Designing a minibinder against bacterial (S)-ureidoglycine aminohydrolase

A surface of proline-rich loops and adjoining strands, with aromatic, small and charged side chains mixed together, poses an awkward problem: a binder has to cover the nonpolar parts without leaving buried polar groups unpaired. Such was the site on this target, a bacterial (S)-ureidoglycine aminohydrolase cupin domain-containing protein.

Target sequence: MDISAITVLGATGRAPYVPPLSDYASASPSWAEAEFGCFDTATDSVRVGYWTGEPGTVRLDPWPYTEICSILTGRVAVADTAGGRIDFGPGDGFVVPKGFVGDWLTLEPATKYFIAVG

Starting binder, 94 residues: HFERFANVRNPQVRELFDLARQVIEAFREGGPGDEEEREQTRASARWLWRRVRRVLRANEGDPAARAALLFLLRQLREAVRGDPELLEELERLD

This is the structural model for those sequences.
Amino acid sequence: MDISAITVLGATGRAPYVPPLSDYASASPSWAEAEFGCFDTATDSVRVGYWTGEPGTVRLDPWPYTEICSILTGRVAVADTAGGRIDFGPGDGFVVPKGFVGDWLTLEPATKYFIAVG
Amino acid sequence: HFERFANVRNPQVRELFDLARQVIEAFREGGPGDEEEREQTRASARWLWRRVRRVLRANEGDPAARAALLFLLRQLREAVRGDPELLEELERLD
């Protein structure tokens, strides 16, 4: 196995995928995002990609997989249904576990790497 | 022709040119596919339109970037010309 086995993350050379709004319990009217799949295991048990989003909010009820996020640019937040919220900016990493119920907020135009497990 | 703007060095513009080729080609190659694929192509056009307009607003002081981004908007309008409902929707997006 040589260097050609290495996957560089990012949007270059990849088609955007826009998740259907039916994936969310609700979405703000201006919600806009795109994913760029970079690496998947054969069974799709681990999916690694790059993401861009415009300001807006979606509700996931629940998060359908564990998601590891690494924020590259912009600001986002994750909020629960009990008044809790954590904001994240460039250089921050976090994990939203499968089954979490709450909001994803894109607070300003943002990009991230993500890993979806399960 | 996309190559007219190959000299534009703005990273946001160059990223958008790569993405725009894929979205526009999906409309030109579109035929009767399944409804899910058709809706994905329309969703990509909406996303691209919003992104290009945001980057255009952020780069009003860069004439080369501005010209390239206006060119992308014209190309997207042309690609979606056969879908007047989508075109009307795009013109309403912020």

All structures and binding changes here came from a model's prediction of each variant's interface, and none was measured. Each candidate was made from the baseline, meaning the best design up to that point, and mutations always refer to the binder.

1. A43D+R54F scored below the starting design. These mutations in helix 2 put a carboxylate in place of a methyl group and an aromatic ring in place of a cation. Neither design could be placed reliably on the target, so there were no contacts to explain the difference.

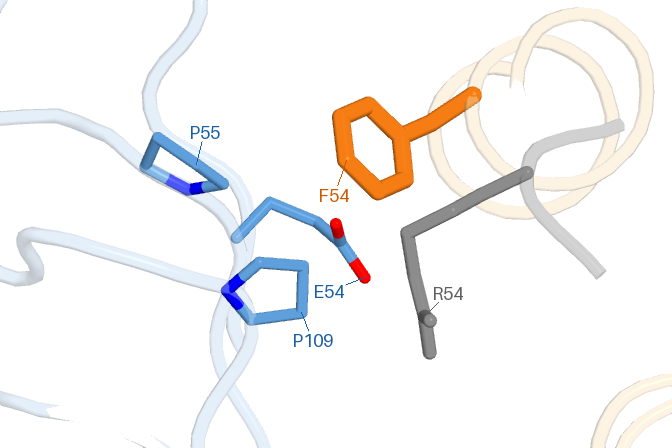
R54F beside target E54, P55 and P109, with the old side chain in gray, the new one in orange and target residues in blue. In every panel, a dashed line is a polar contact in that particular model; the description keeps to bonds found in a majority of the models.

2. Q22M+Q40Y+A43Y+R50K was also computed to be unfavorable relative to the start. Helix 1 received a methionine, and helix 2 two tyrosines and a lysine. The added nonpolar and aromatic surface still yielded no trustworthy binding mode.

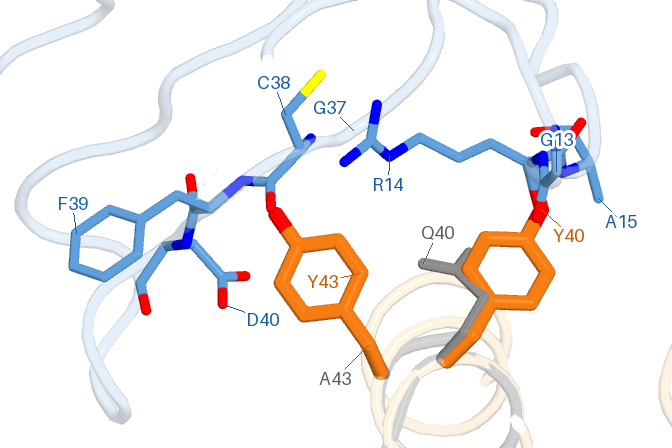
Q40Y and A43Y near target G13 to A15 and G37 to D40, with the old binder laid onto the new pose.

3. L19Q improved the modelled interface and became the baseline. The binder now had a defined position, with its Q19 in helix 1 resting against target F36. Glutamine can lie against a ring while offering a polar tip, which may have suited a partly exposed spot better than leucine did.

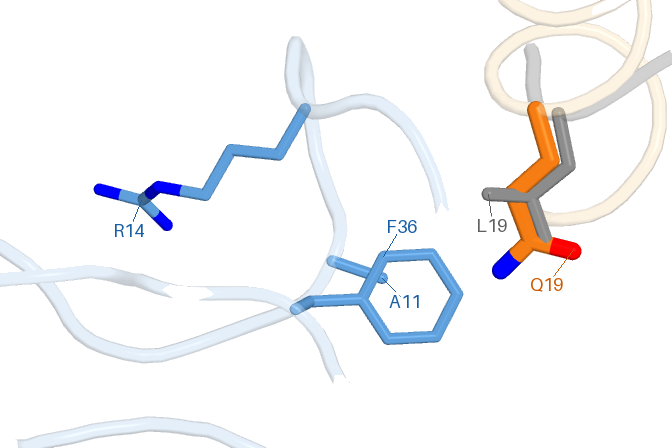
L19Q with target A11, R14 and F36.

4. Q22Y+V23F was expected to hurt binding. In the baseline, these helix 1 residues lay along a target loop, Q22 against target R14 and A15, and V23 against target P16. With two aromatic rings there, the placement became uncertain, perhaps because the helix ran too close to the loop to accommodate both.

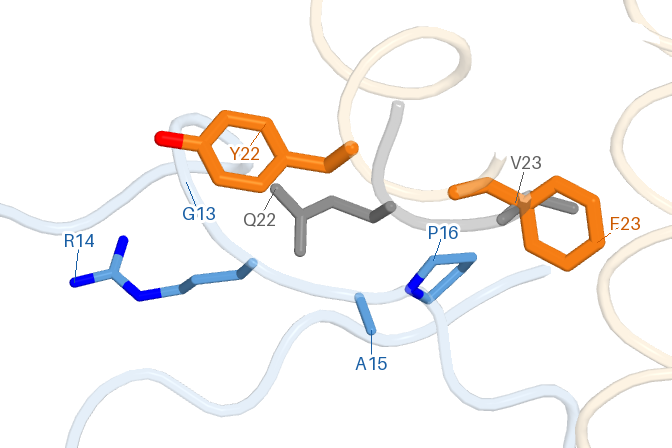
Q22Y and V23F alongside target G13, R14, A15 and P16.

5. E39R+Q40N scored far above the baseline, and both mutations were carried forward. In helix 2, E39 had lacked a consistent partner, whereas R39 hydrogen-bonded to the backbone of target V18 and leaned on target P20. N40 kept glutamine's contact with target Y17 and added hydrogen bonds to the target backbone at P16 and V18. Further along, binder W47 traded target V18 for A32, and binder R50 met target S30. Proline-rich loops often leave carbonyls available, so well-placed donors were a plausible source of the gain, though neither mutation was tried alone.

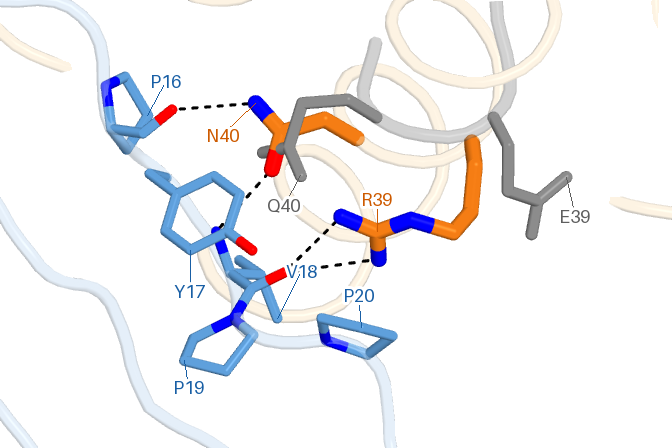
Q40N and E39R along the target stretch from P16 to P20.

6. Q22I scored level with the baseline and was not kept. Isoleucine preserved the contacts with target R14 and A15 and also reached G13, while binder W47 lost touch with target A32. The glutamine's amide was apparently dispensable here.

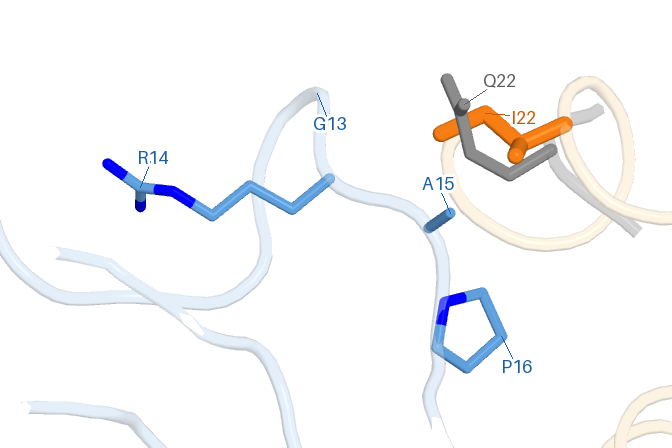
Q22I next to target G13, R14, A15 and P16.

7. With E15Y+N40I, the modelled interface deteriorated sharply, and no dependable pose remained. Binder E15 in helix 1 had only grazed target Y50, but N40 had been bonded to the backbone of target P16 and V18. An isoleucine side chain cannot form those bonds, making it the likelier cause, although the tyrosine may have contributed.

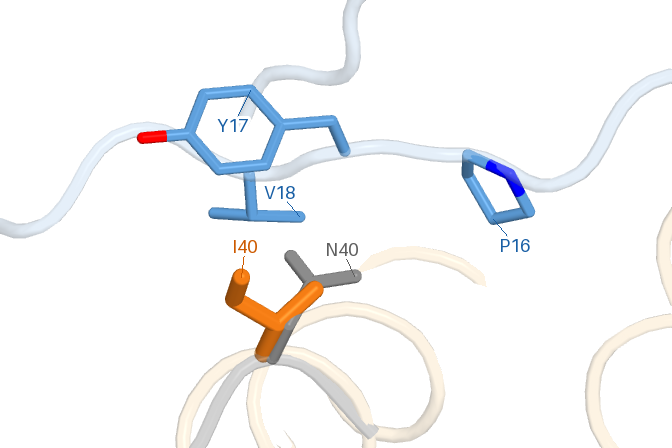
N40I with target P16, Y17 and V18, the variant laid onto the earlier design's pose.

8. E15F+Q22S+R51D was computed to be strongly unfavorable, and the binder's position became unclear. Serine offered less surface where Q22 had covered target R14 and A15. In helix 2, R51 had brushed target T52 and E54, so an aspartate there could have been repelled by that glutamate. Neither effect could be separated from that of the new ring at binder position 15.

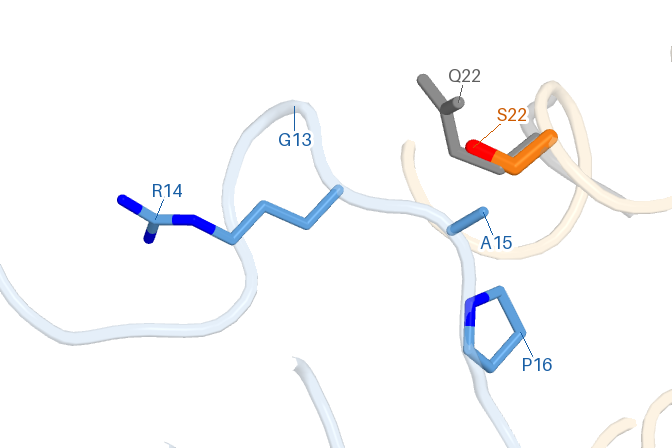
Q22S near target G13 to P16, with the variant superimposed on the earlier design's pose.

9. Q19V+N40K fell far below the baseline, with no convincing docking. Valine is short and branched, and may not have reached target F36 as Q19 had. Lysine can donate hydrogen bonds, but its long, flexible chain was probably a poor substitute for the compact amide that had bridged target P16 and V18.

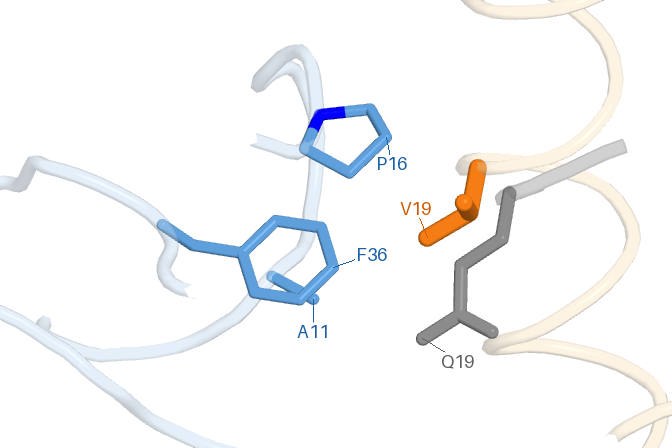
Q19V among target A11, P16 and F36.

10. Q22M+R39M was expected to hurt binding severely. M22 touched target R14 and A15 just as glutamine had. M39, however, gave up both the hydrogen bond to the backbone of target V18 and the contact with P20. That contrast pointed to the missing guanidinium group and suggested that a long side chain alone was insufficient at binder position 39.

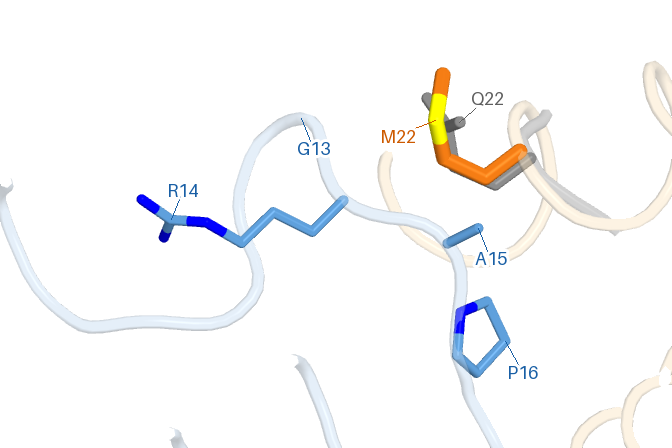
Q22M beside target G13, R14, A15 and P16.

11. D18E left predicted binding essentially unchanged, so the baseline stood. In helix 1, D18 had hydrogen-bonded to the backbone of target G13. The longer glutamate found no lasting partner, and binder V23 came away from target P16. The contacts did not explain why these losses cost so little.

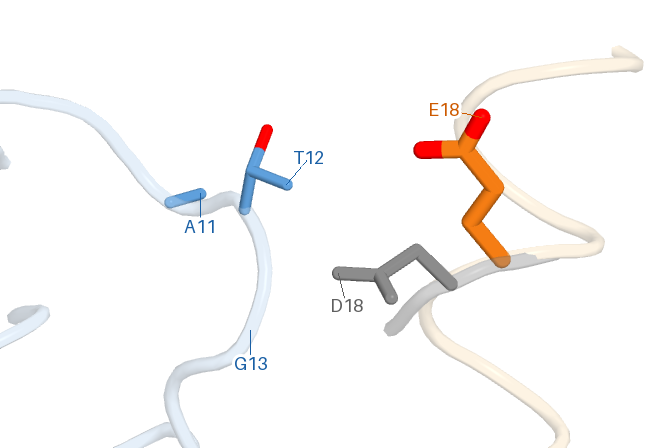
D18E with target A11, T12 and G13.

12. Q22M+W47L scored far below the baseline. W47 in helix 2 had spread across target P16, A32, E33, A34, F36 and T52, linking the loop to the strands. Leucine kept target A32 to A34 and reached E54, but lost the rest. M22 shifted to target T12 and G13, binder V23 lost its contact and N40 its hydrogen bond with target P16, and R39 left target P20. New contacts from binder E15 to target Y50 and from binder S44 to target P16 did not compensate. The broad indole probably helped seat both helices, though W47L was not isolated.

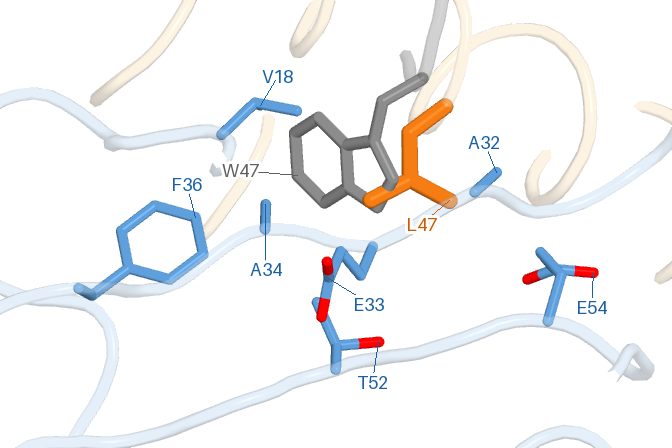
W47L amid target V18, A32, E33, A34, F36, T52 and E54.

13. D18Q+Q19E+R39E+R54H was computed to be highly unfavorable and left the pose unresolved. All four original residues had made contacts, including R54 in helix 2, which lay against target P109 and formed a salt bridge with target E54. A mostly neutral histidine would replace that charge poorly, and glutamate at binder position 39 could not donate arginine's hydrogen bond. Either could have contributed, as could the two changes in helix 1.

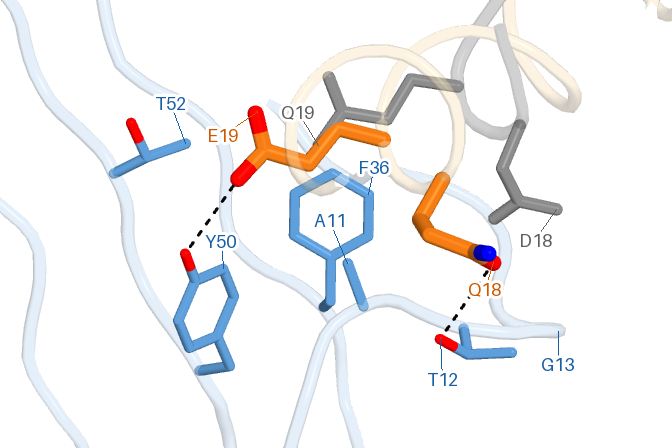
Q19E and D18Q with target A11 to G13, F36, Y50 and T52.

14. The modelled interface deteriorated greatly under Q19L+E36K+N40I+R54L, and no reliable complex emerged. Binder E36 had only skimmed target Y17. The other mutations undid the earlier gain at position 19, removed the amide that bonded to the target loop, and eliminated the charge paired with target E54. Hydrocarbon seemed a poor exchange for this set of polar groups.

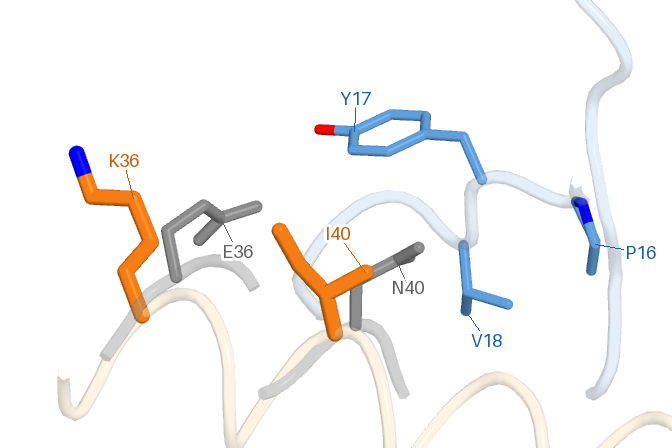
N40I and E36K near target P16, Y17 and V18, with the variant overlaid on the earlier design's pose.

15. N40Y scored far below the baseline. This single mutation was enough to cost the binder its well-defined placement, giving direct evidence that position 40 mattered. Tyrosine's hydroxyl lies at the far end of a bulky ring, so it presumably could not reproduce asparagine's close hydrogen bonds to target P16 and V18.

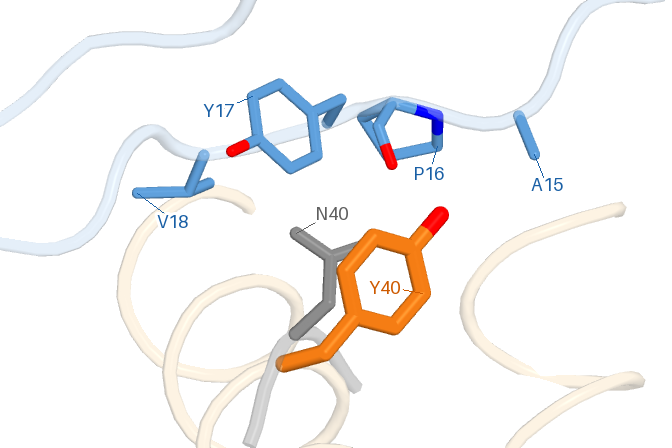
N40Y beside target A15 to V18, with the variant placed on the earlier design's pose.

16. D18E+Q22I+R51V was expected to help greatly and became the baseline. E18 held the backbone hydrogen bond to target G13 and added contact with T12, while I22 sat on target A15 without reaching R14. V51 settled against target E54, which arginine had scarcely touched. Since D18E and Q22I had each been neutral alone, the gain likely came from R51V or from the mutations acting together. Valine may have fitted well against the methylene groups of the target glutamate.

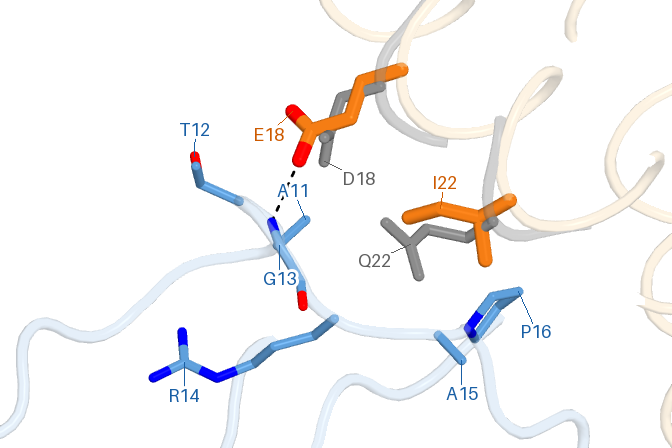
Q22I and D18E along target residues A11 to P16.

17. E18D+R39Q+N40D+S44T was computed to be much less favorable than the new baseline. Binder positions 18, 39 and 40 all lost their stable contacts. T44 stayed as marginal to target P16 and V18 as serine had been, and binder W47 picked up target V18. Aspartate is about the size of asparagine but lacks its donor group, so the result was consistent with a need for donors along this loop, though the other mutations clouded the comparison.

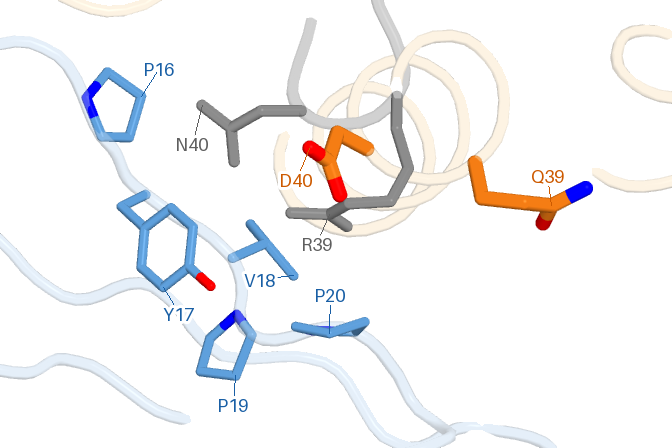
N40D and R39Q with target P16, Y17, V18, P19 and P20.

18. A26Q+W49Y+R50I+R53M scored above the baseline and was adopted. R50 had hydrogen-bonded to the backbone of target P29, S30 and W31. I50 instead made nonpolar contact with target A32, while binder R46, one helical turn away, took over bonding to target P29 and W31. This handover may have added packing while keeping most of that backbone paired. Q26 only grazed target A15, and positions 49 and 53 had no persistent contact before or after, though indirect effects remained possible.

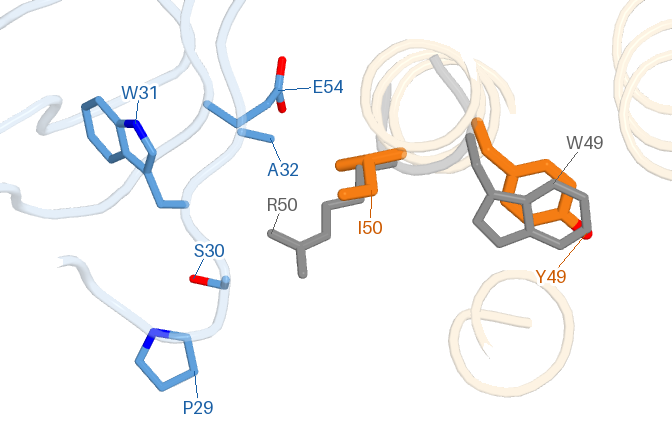
R50I and W49Y with target P29 to A32 and E54.

19. S44A made no appreciable difference to the modelled interface's standing and was not retained. Serine in helix 2 had lightly touched target P16 and V18, whereas alanine nestled against P16. Either small residue seemed acceptable, with no evident role for the hydroxyl.

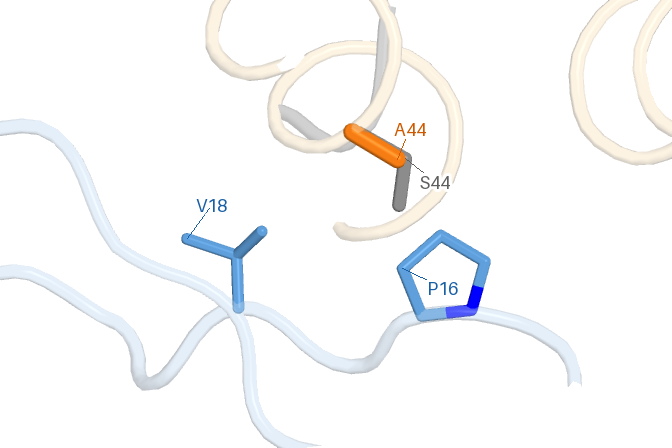
S44A beside target P16 and V18.

The best design overall was candidate 18, whose predicted interface was confident and scored far above the start. It carried D18E+L19Q+Q22I+A26Q+E39R+Q40N+W49Y+R50I+R51V+R53M.

Final sequence: HFERFANVRNPQVRELFEQARIVIEQFREGGPGDEEERRNTRASARWLYIVVMRVLRANEGDPAARAALLFLLRQLREAVRGDPELLEELERLD

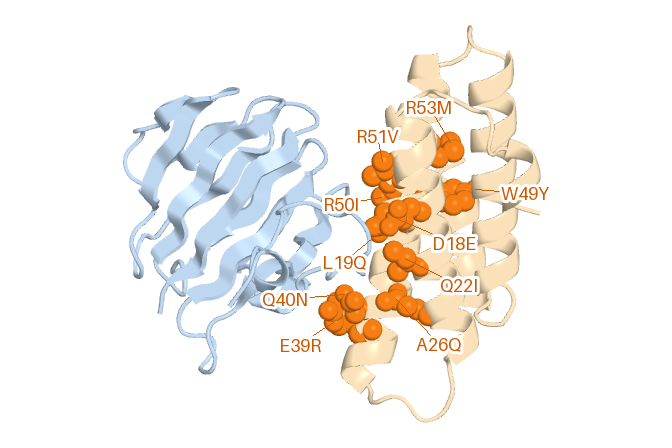
The whole final complex, with the target in pale blue, the binder in pale orange and side chains that differ from the start as orange spheres.

The predictions favored a binder that paired polar side chains with the target's loop backbone around a broad aromatic contact. On helix 2, that meant arginine at 39 and asparagine at 40 for the backbone of target P16 and V18, arginine at 46 for that of P29 and W31, and tryptophan at 47 spanning loop and strands. Small residues sat at binder positions 43 and 44, branched nonpolar ones at 50 and 51 covered target A32 and E54, and arginine at 54 supplied the salt bridge.

On helix 1, they favored glutamine at 19, which in the final model both touched target F36 and hydrogen-bonded to the backbone of target R14. Binder E18 engaged the backbone of target G13, while I22 and V23 lay along target G13, A15 and P16.

The clearest things to avoid, each supported by a single mutation, were leucine at binder position 19 and tyrosine at 40. On the less certain evidence of combined mutations, the predictions also disfavored the other replacements tried for N40, removing arginine from 39 or 54, shrinking W47, placing aromatic rings at both 22 and 23, and putting an acid at 51 next to target E54.